The target was a phage protein from Paenibacillaceae.

Target sequence: MSDFTVIFTDDTELAEHEAVNKGYRNDVFVKIQEDYYNLKVYDIVRLKQDFESEVEAYGYYSVEPNLVLVTEVSTDNVMKIIAQLYEDGYFHHLKPVDKKIFDLV

Starting minibinder sequence: MKYKVQKGDVVLILDVYYDEEDDLLKFELYIKIEGEPPQVVVKASANYSSLTKQVFEVIYEEMLDKGEKAFEEELKEQQ

In silico complex, binder last:
Amino acid sequence: MSDFTVIFTDDTELAEHEAVNKGYRNDVFVKIQEDYYNLKVYDIVRLKQDFESEVEAYGYYSVEPNLVLVTEVSTDNVMKIIAQLYEDGYFHHLKPVDKKIFDLV
Amino acid sequence: MKYKVQKGDVVLILDVYYDEEDDLLKFELYIKIEGEPPQVVVKASANYSSLTKQVFEVIYEEMLDKGEKAFEEELKEQQ
């Protein structure tokens, strides 16, 4: 039984189109009971670009714990990977974000 | 684990190891030439517990690609 909720801060078609084109979005949150987890979603092309950029600038690349890879940064693929990660216990290894972000009215 | 390629006096090494103290998987890419200190090409790290296989594979392959490029450039300089 899945007991999680996926939240996109910007859930418009424009936001999805931009995410697909640039291979990245960071406005993805997963609510599990009382906790919220942020995900940074990448496609392979964007991950390689960010790796190269960081390495050129600093000689070093740190993979964030909440980095998630998909074939395309579409809403459908994000939903599918989150369901898989949830079943795999991925979120047990992640620190939740500040709940107050989602209590604002 | 270590990936090693050698031609003549030039050695390329990609060392991937677990740091228990920080719960990090560390990637260290360097070139060794006999009689010289190691030349660090690039480093990377990831939180071991949250690292997915797919992300690991991308980072590892990108590290190798950079290593092979640096290795070839060093071989040119040795000639």
């Amino acid at each position: 039984m899945s007991d999680f909720t996926v939240i996109f801060t910007d859930d418009t078609e424009l936001a999805e189109h931009e995410a697909v084109n640039k291979g990245y979005r960071n406005d993805v949150f997963v609510k599990i009971q009382e906790d919220y987890y942020n995900l940074k979603v990448y496609d392979i092309v964007r991950l390689k670009q960010d790796f190269e950029s960081e390495v050129e600038a600093y000689g070093y690349y740190s993979v964030e714990p909440n980095l998630v890879l998909v074939t395309e940064v579409s809403t459908d693929n994000v939903m599918k990977i989150i369901a898989q990660l949830y079943e795999d216990g991925y979120f047990h290894h992640l620190k939740p974000v500040d709940k107050k972000i989602f209590d604002l009215v | 684990m270590k990936y090693k390629v050698q031609k003549g006096d030039v050695v390329l090494i990609l060392d991937v190891y677990y740091d228990e103290e920080d719960d990090l998987l560390k990637f260290e890419l360097y070139i060794k030439i006999e009689g010289e200190p190691p030349q660090v090409v690039v480093k990377a790290s990831a939180n071991y517990s949250s690292l997915t296989k797919q992300v690991f594979e991308v980072i590892y392959e990108e590290m190798l690609d950079k290593g092979e490029k640096a290795f070839e450039e060093e071989l040119k300089e040795q000639q």

All structures and effects on binding described here were predicted computationally rather than measured.

## Variant 1

The binder substitutions Val58→Ala and Ile59→Tyr were predicted to impair binding severely relative to the starting design. Both sat in the first helix, where Val58 had contacted target Leu47 and Ile59 had rested against target Phe51, Tyr61 and Val63. No reliable pose emerged, perhaps because tyrosine crowded this hydrophobic patch or alanine left a gap.

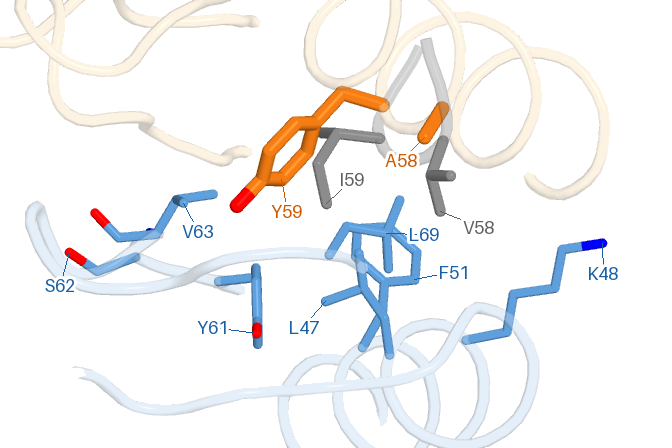
Val58→Ala and Ile59→Tyr overlaid on the earlier pose (old side chains gray, new orange), near target Leu47, Phe51, Tyr61 and Val63 (blue). These views use one predicted model apiece and draw its polar contacts as dashes; the description keeps to bonds found in a majority of the models.

## Variant 2

Val42→Leu with Lys66→Ala scored below the starting design. Leucine, on the binder's fourth strand, preserved the contact with target Val55. Alanine, in the helix, gave up the lysine's salt bridges to target Glu52 and Glu56, and binder Glu62 now lay near target Glu52, suggesting a poorer match of charges.

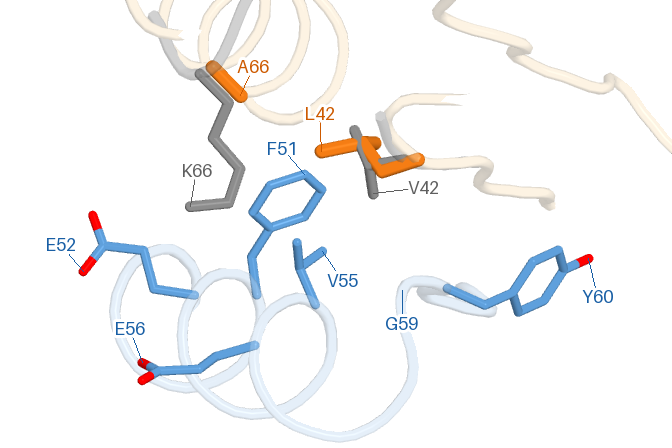
Val42→Leu and Lys66→Ala beside target Glu52, Val55 and Glu56.

## Variant 3

Combining Lys43→Ala and Leu51→Tyr had a strongly negative predicted effect. Ala43 retained the backbone hydrogen bonds to target Gly59 and Tyr61 and still touched target Tyr60, while loop position 51 lost only a glancing contact with target Val63. These small changes did not explain the drop.

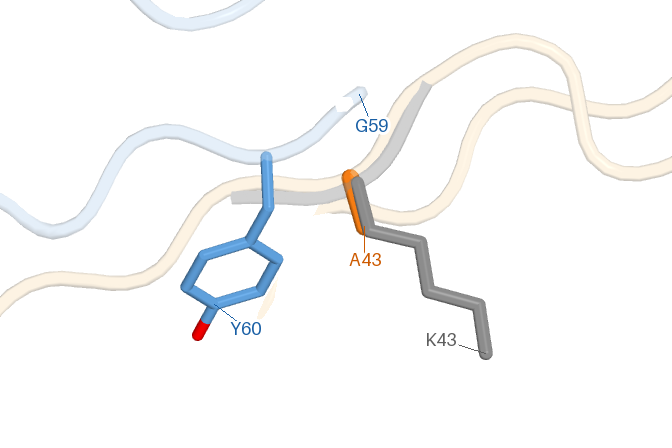
Lys43→Ala beside target Gly59 and Tyr60.

## Variant 4

Ala46→Pro and Met63→Phe ranked far lower than the starting design. Ala46 had contacted target Val63, and Met63 target Phe51, but the variant could not be placed with confidence. Proline lacks an amide hydrogen and may have distorted the strand that paired with the target, although the bulkier phenylalanine could also have contributed.

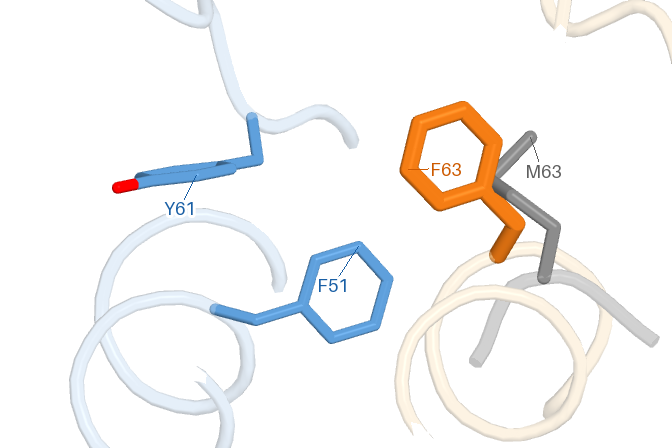
Met63→Phe near target Phe51 and Tyr61.

## Variant 5

Ala46→Glu together with Ser49→Ala was predicted to diminish binding sharply. The original residues had met target Val63 and His93, respectively, and the variant had no dependable pose. One plausible cause was the cost of placing a longer, charged side chain against a nonpolar valine.

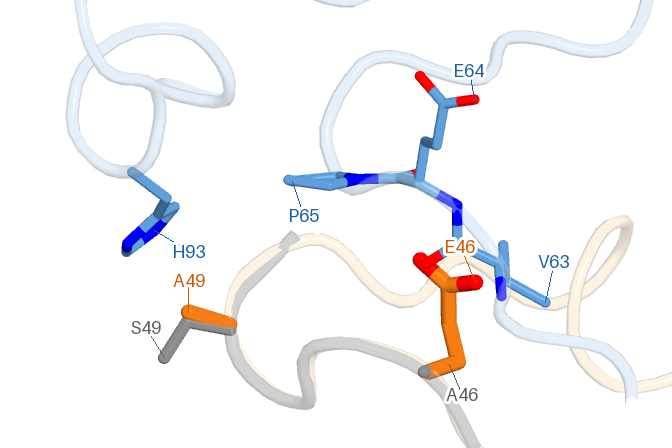
Ala46→Glu and Ser49→Ala overlaid on the earlier pose, near target Val63 and His93.

## Variant 6

Val42→Ala with Gln54→Ile scored about level with the starting design and was not kept. Alanine still reached target Val55, and isoleucine turned a marginal contact between the helix and target Leu69 into closer packing. Either both substitutions mattered little or their effects cancelled.

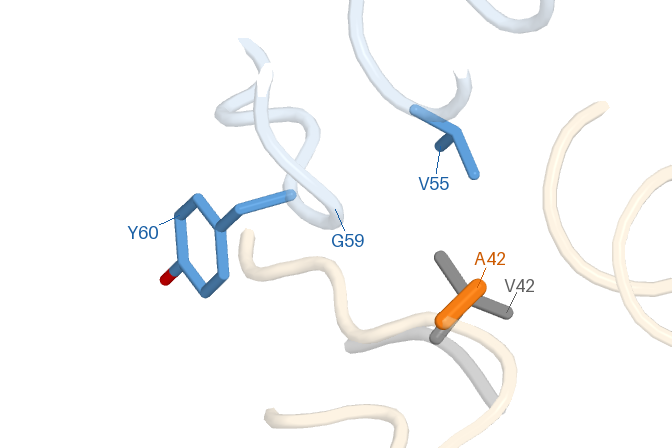
Val42→Ala near target Val55, Gly59 and Tyr60.

## Variant 7

The variant carrying Lys43→Arg and Glu62→Thr scored far below the starting design. Arginine preserved the strand contacts. In the helix, threonine still touched target Phe51 but lost the packing and salt bridge with target Lys48, and binder Lys66 lost its bridge to target Glu52. Threonine may have been too short for this site.

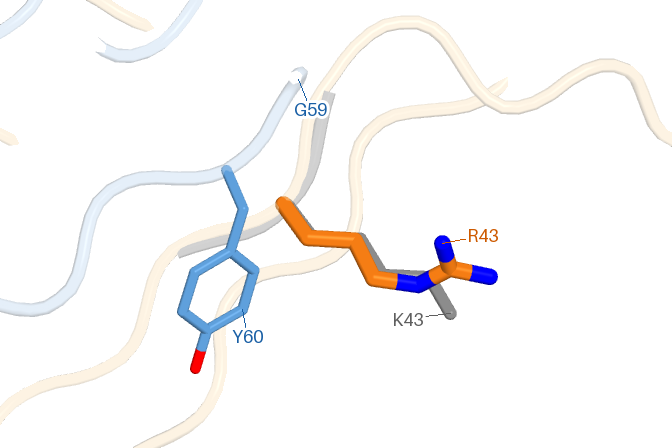
Lys43→Arg beside target Gly59 and Tyr60.

## Variant 8

Val42→Ile and Ser45→Glu were predicted to improve binding, and both were carried forward in the best design so far. Ile42 reached target Gly59 as well as Val55, although binder Lys66 no longer touched the latter. Glu45 kept the serine's hydrogen bond to target Tyr60 and its backbone bonds to target Tyr61 and Val63, while adding packing against target Tyr60 and Ser62. Both larger side chains thus covered more surface without disturbing the strand pairing, and either could have supplied the gain.

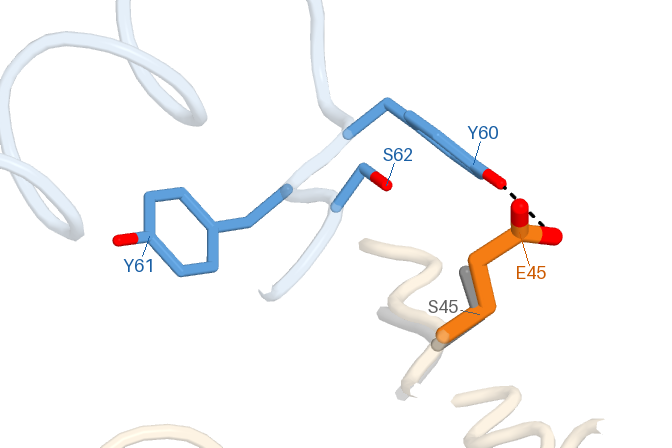
Ser45→Glu alongside target Tyr60, Tyr61 and Ser62.

## Variant 9

With Ile59→Leu and Met63→Ile, the binder ranked lower than the best design so far. Leu59 contacted target Phe51 and Tyr61 but no longer Val63, while Ile63 stayed against target Phe51. New contacts from binder Val55 and Lys66 apparently did not compensate, suggesting that shape mattered here as well as hydrophobicity.

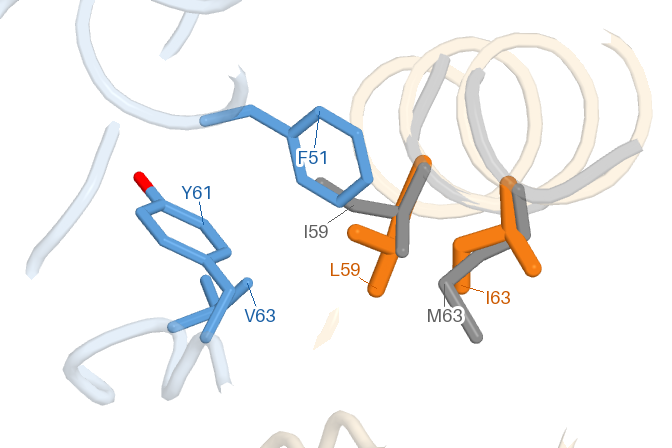
Ile59→Leu and Met63→Ile near target Phe51, Tyr61 and Val63.

## Variant 10

The predicted effect of Ile42→Phe with Ile59→Phe was strongly negative. Both rings kept the earlier contacts, with Phe42 adding target Phe51 and Phe59 adding target Leu47. The contacts alone therefore offered no explanation, though two rigid rings around the same target phenylalanine may have fitted poorly.

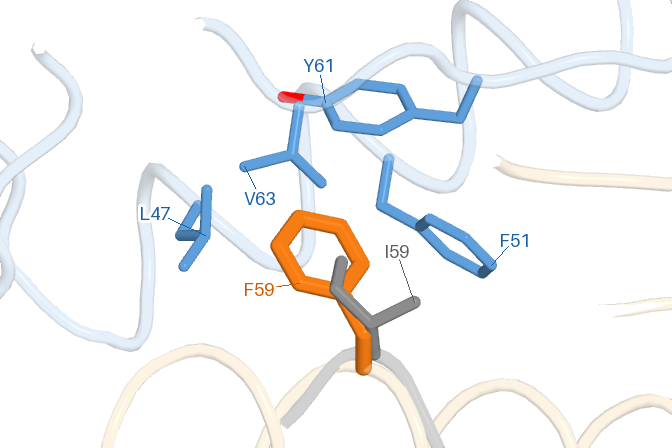
Ile59→Phe among target Leu47, Phe51, Tyr61 and Val63.

## Variant 11

Val55→Thr and Glu62→Leu scored above the best design so far, and both were retained. Threonine, similar in shape to valine, remained against target Leu67. Leucine gave up the salt bridge to target Lys48 but still lay against that residue and target Phe51, where a nonpolar side chain may suit the lysine's hydrocarbon stem and the aromatic ring. Binder Ser50 also shifted from target Pro65 to hydrogen bonds with target Asn66 and Tyr90, while binder Ser49 left target His93. The contributions of these changes could not be separated.

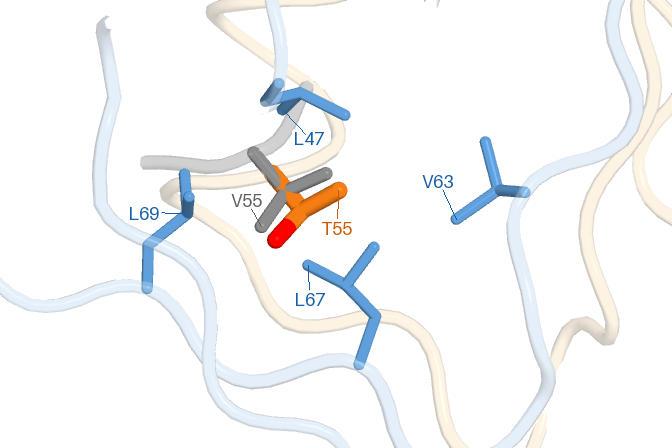
Val55→Thr near target Leu47, Val63, Leu67 and Leu69.

## Variant 12

Lys43→Phe with Thr55→Pro was predicted to impair binding greatly. Phe43 maintained the strand contacts, and Pro55 touched target Leu69 as well as Leu67. However, binder Ser50 lost its hydrogen bonds to target Asn66 and Tyr90, possibly because proline altered the helix and the loop preceding it.

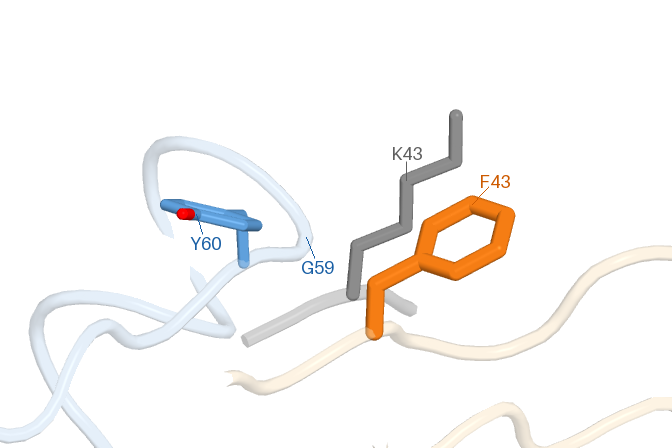
Lys43→Phe beside target Gly59 and Tyr60.

## Variant 13

Ala46→Gly and the reversion Leu62→Glu ranked lower than the best design so far. Lacking a methyl group, glycine only grazed target Val63. Glu62 restored the salt bridge with target Lys48, and binder Ser50 returned to target Pro65. The result was consistent with a preference for leucine at 62, but lost packing or a more flexible strand could equally explain it.

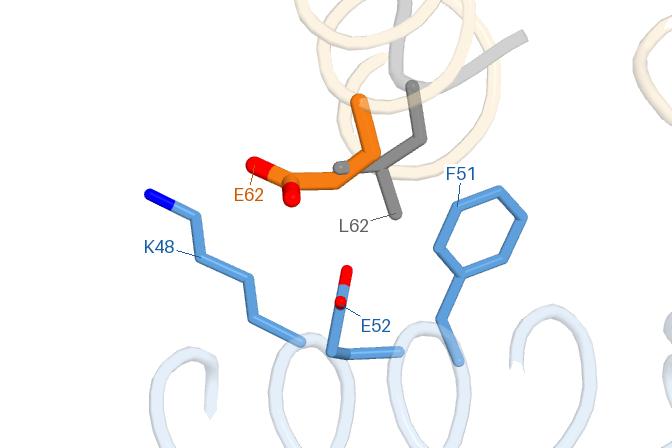
Leu62→Glu near target Lys48, Phe51 and Glu52.

## Variant 14

Glu45→Tyr and Met63→Gln were predicted to diminish binding substantially. Tyr45 kept the backbone pairing but lost the hydrogen bond to target Tyr60 and the contact with target Ser62, while polar Gln63 scarcely reached target Phe51. Binder Lys43 and Ala44 also lost packing, suggesting a looser fit along both strand and helix.

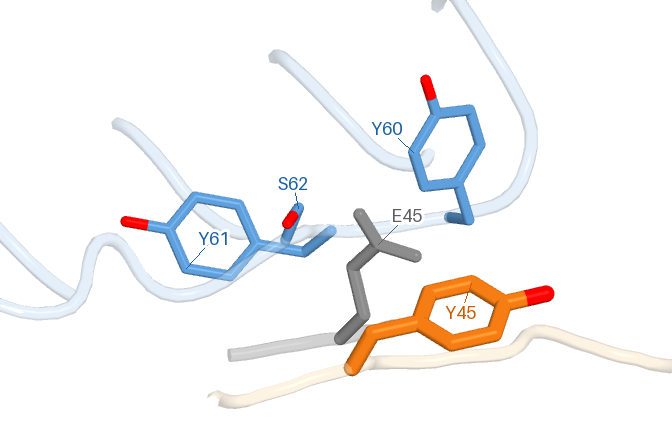
Glu45→Tyr alongside target Tyr60, Tyr61 and Ser62.

## Variant 15

Ala46→Ser paired with Thr52→Trp scored far below the best design so far. Serine still contacted target Val63, but loop position 52 exchanged target Tyr90 for Leu69 and Ile81, and binder Ser50 lost its bonds to target Asn66 and Tyr90. The large indole may have displaced the loop, and the hydroxyl of Ser46 may have suited its nonpolar neighbor poorly.

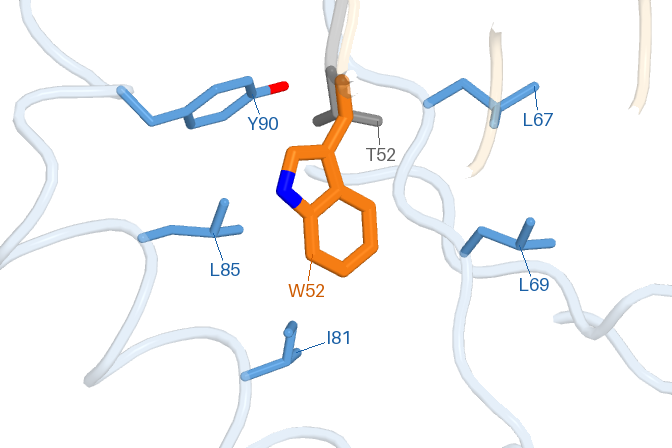
Thr52→Trp near target Leu69, Ile81 and Tyr90.

## Variant 16

For Ala44→His with Glu45→Lys, the predicted effect was large and negative. Ala44 had rested on target Tyr61, and Glu45 had hydrogen-bonded to target Tyr60. Added bulk at 44 or charge reversal at 45 could have disrupted the strand pairing, but without a trustworthy pose the cause remained uncertain.

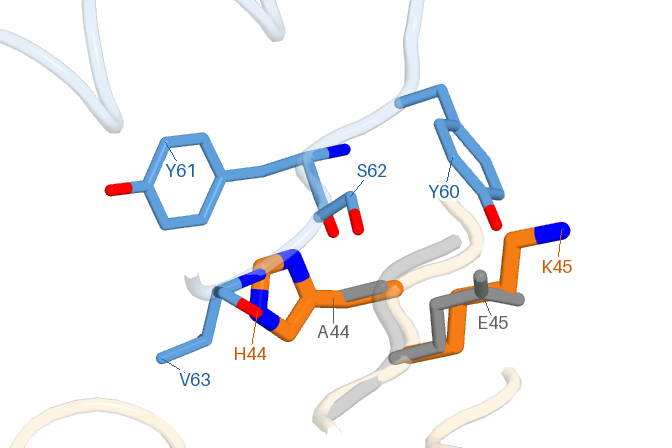
Ala44→His and Glu45→Lys overlaid on the earlier pose, along target Tyr60 to Val63.

## Variant 17

Lys43→Leu and Leu62→Tyr ranked far lower than the best design so far. Leu43 kept the backbone bond to target Tyr61 but lost both the bond to target Gly59 and the contact with target Tyr60. Tyr62 stayed on target Phe51 but traded target Lys48 for Glu52. Fraying of the strand pairing or an oversized ring may have been responsible.

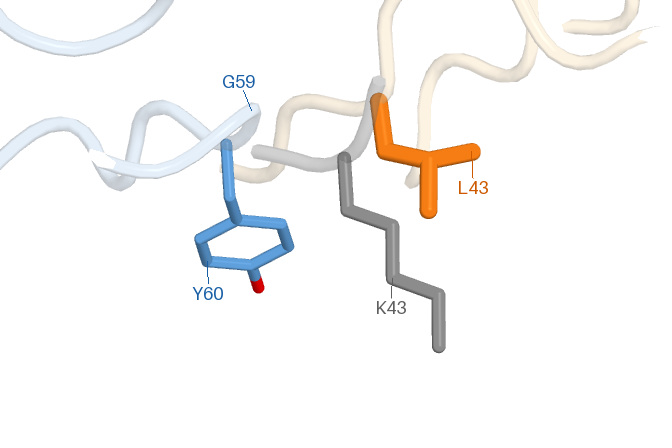
Lys43→Leu beside target Gly59 and Tyr60.

## What the predictions favored

The best design overall was variant 11, which carried Val42→Ile, Ser45→Glu, Val55→Thr and Glu62→Leu. It ranked far higher than the starting design, and its interface was predicted with confidence.

Final sequence: MKYKVQKGDVVLILDVYYDEEDDLLKFELYIKIEGEPPQVVIKAEANYSSLTKQTFEVIYELMLDKGEKAFEEELKEQQ

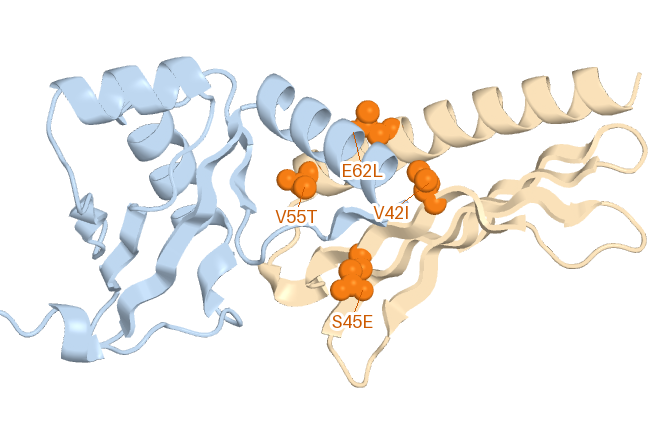
The final complex, with the target pale blue, the binder pale orange and the substituted side chains as orange spheres.

Because substitutions came in pairs, preferences at single positions remained inferences. The predictions favored a binder strand paired through positions 43 and 45 with the backbone of target Gly59, Tyr61 and Val63. Its preferred side chains were isoleucine at 42, lysine at 43, a hydrogen-bonding glutamate at 45 and small, nonpolar alanines at 44 and 46.

In the helix, they favored medium-sized nonpolar residues (Val58, Ile59, Leu62 and Met63) over the patch around target Leu47, Phe51 and Tyr61, flanked by Thr55 against target Leu67 and a positive Lys66 opposite target Glu52. In the loop, small polar Ser50 and Thr52 suited the surface around target Asn66 and Tyr90.

The predictions disfavored variants that introduced aromatic rings at the interface, placed proline in the strand or helix, or replaced binder Lys43, Ala46, Ile59 or Met63.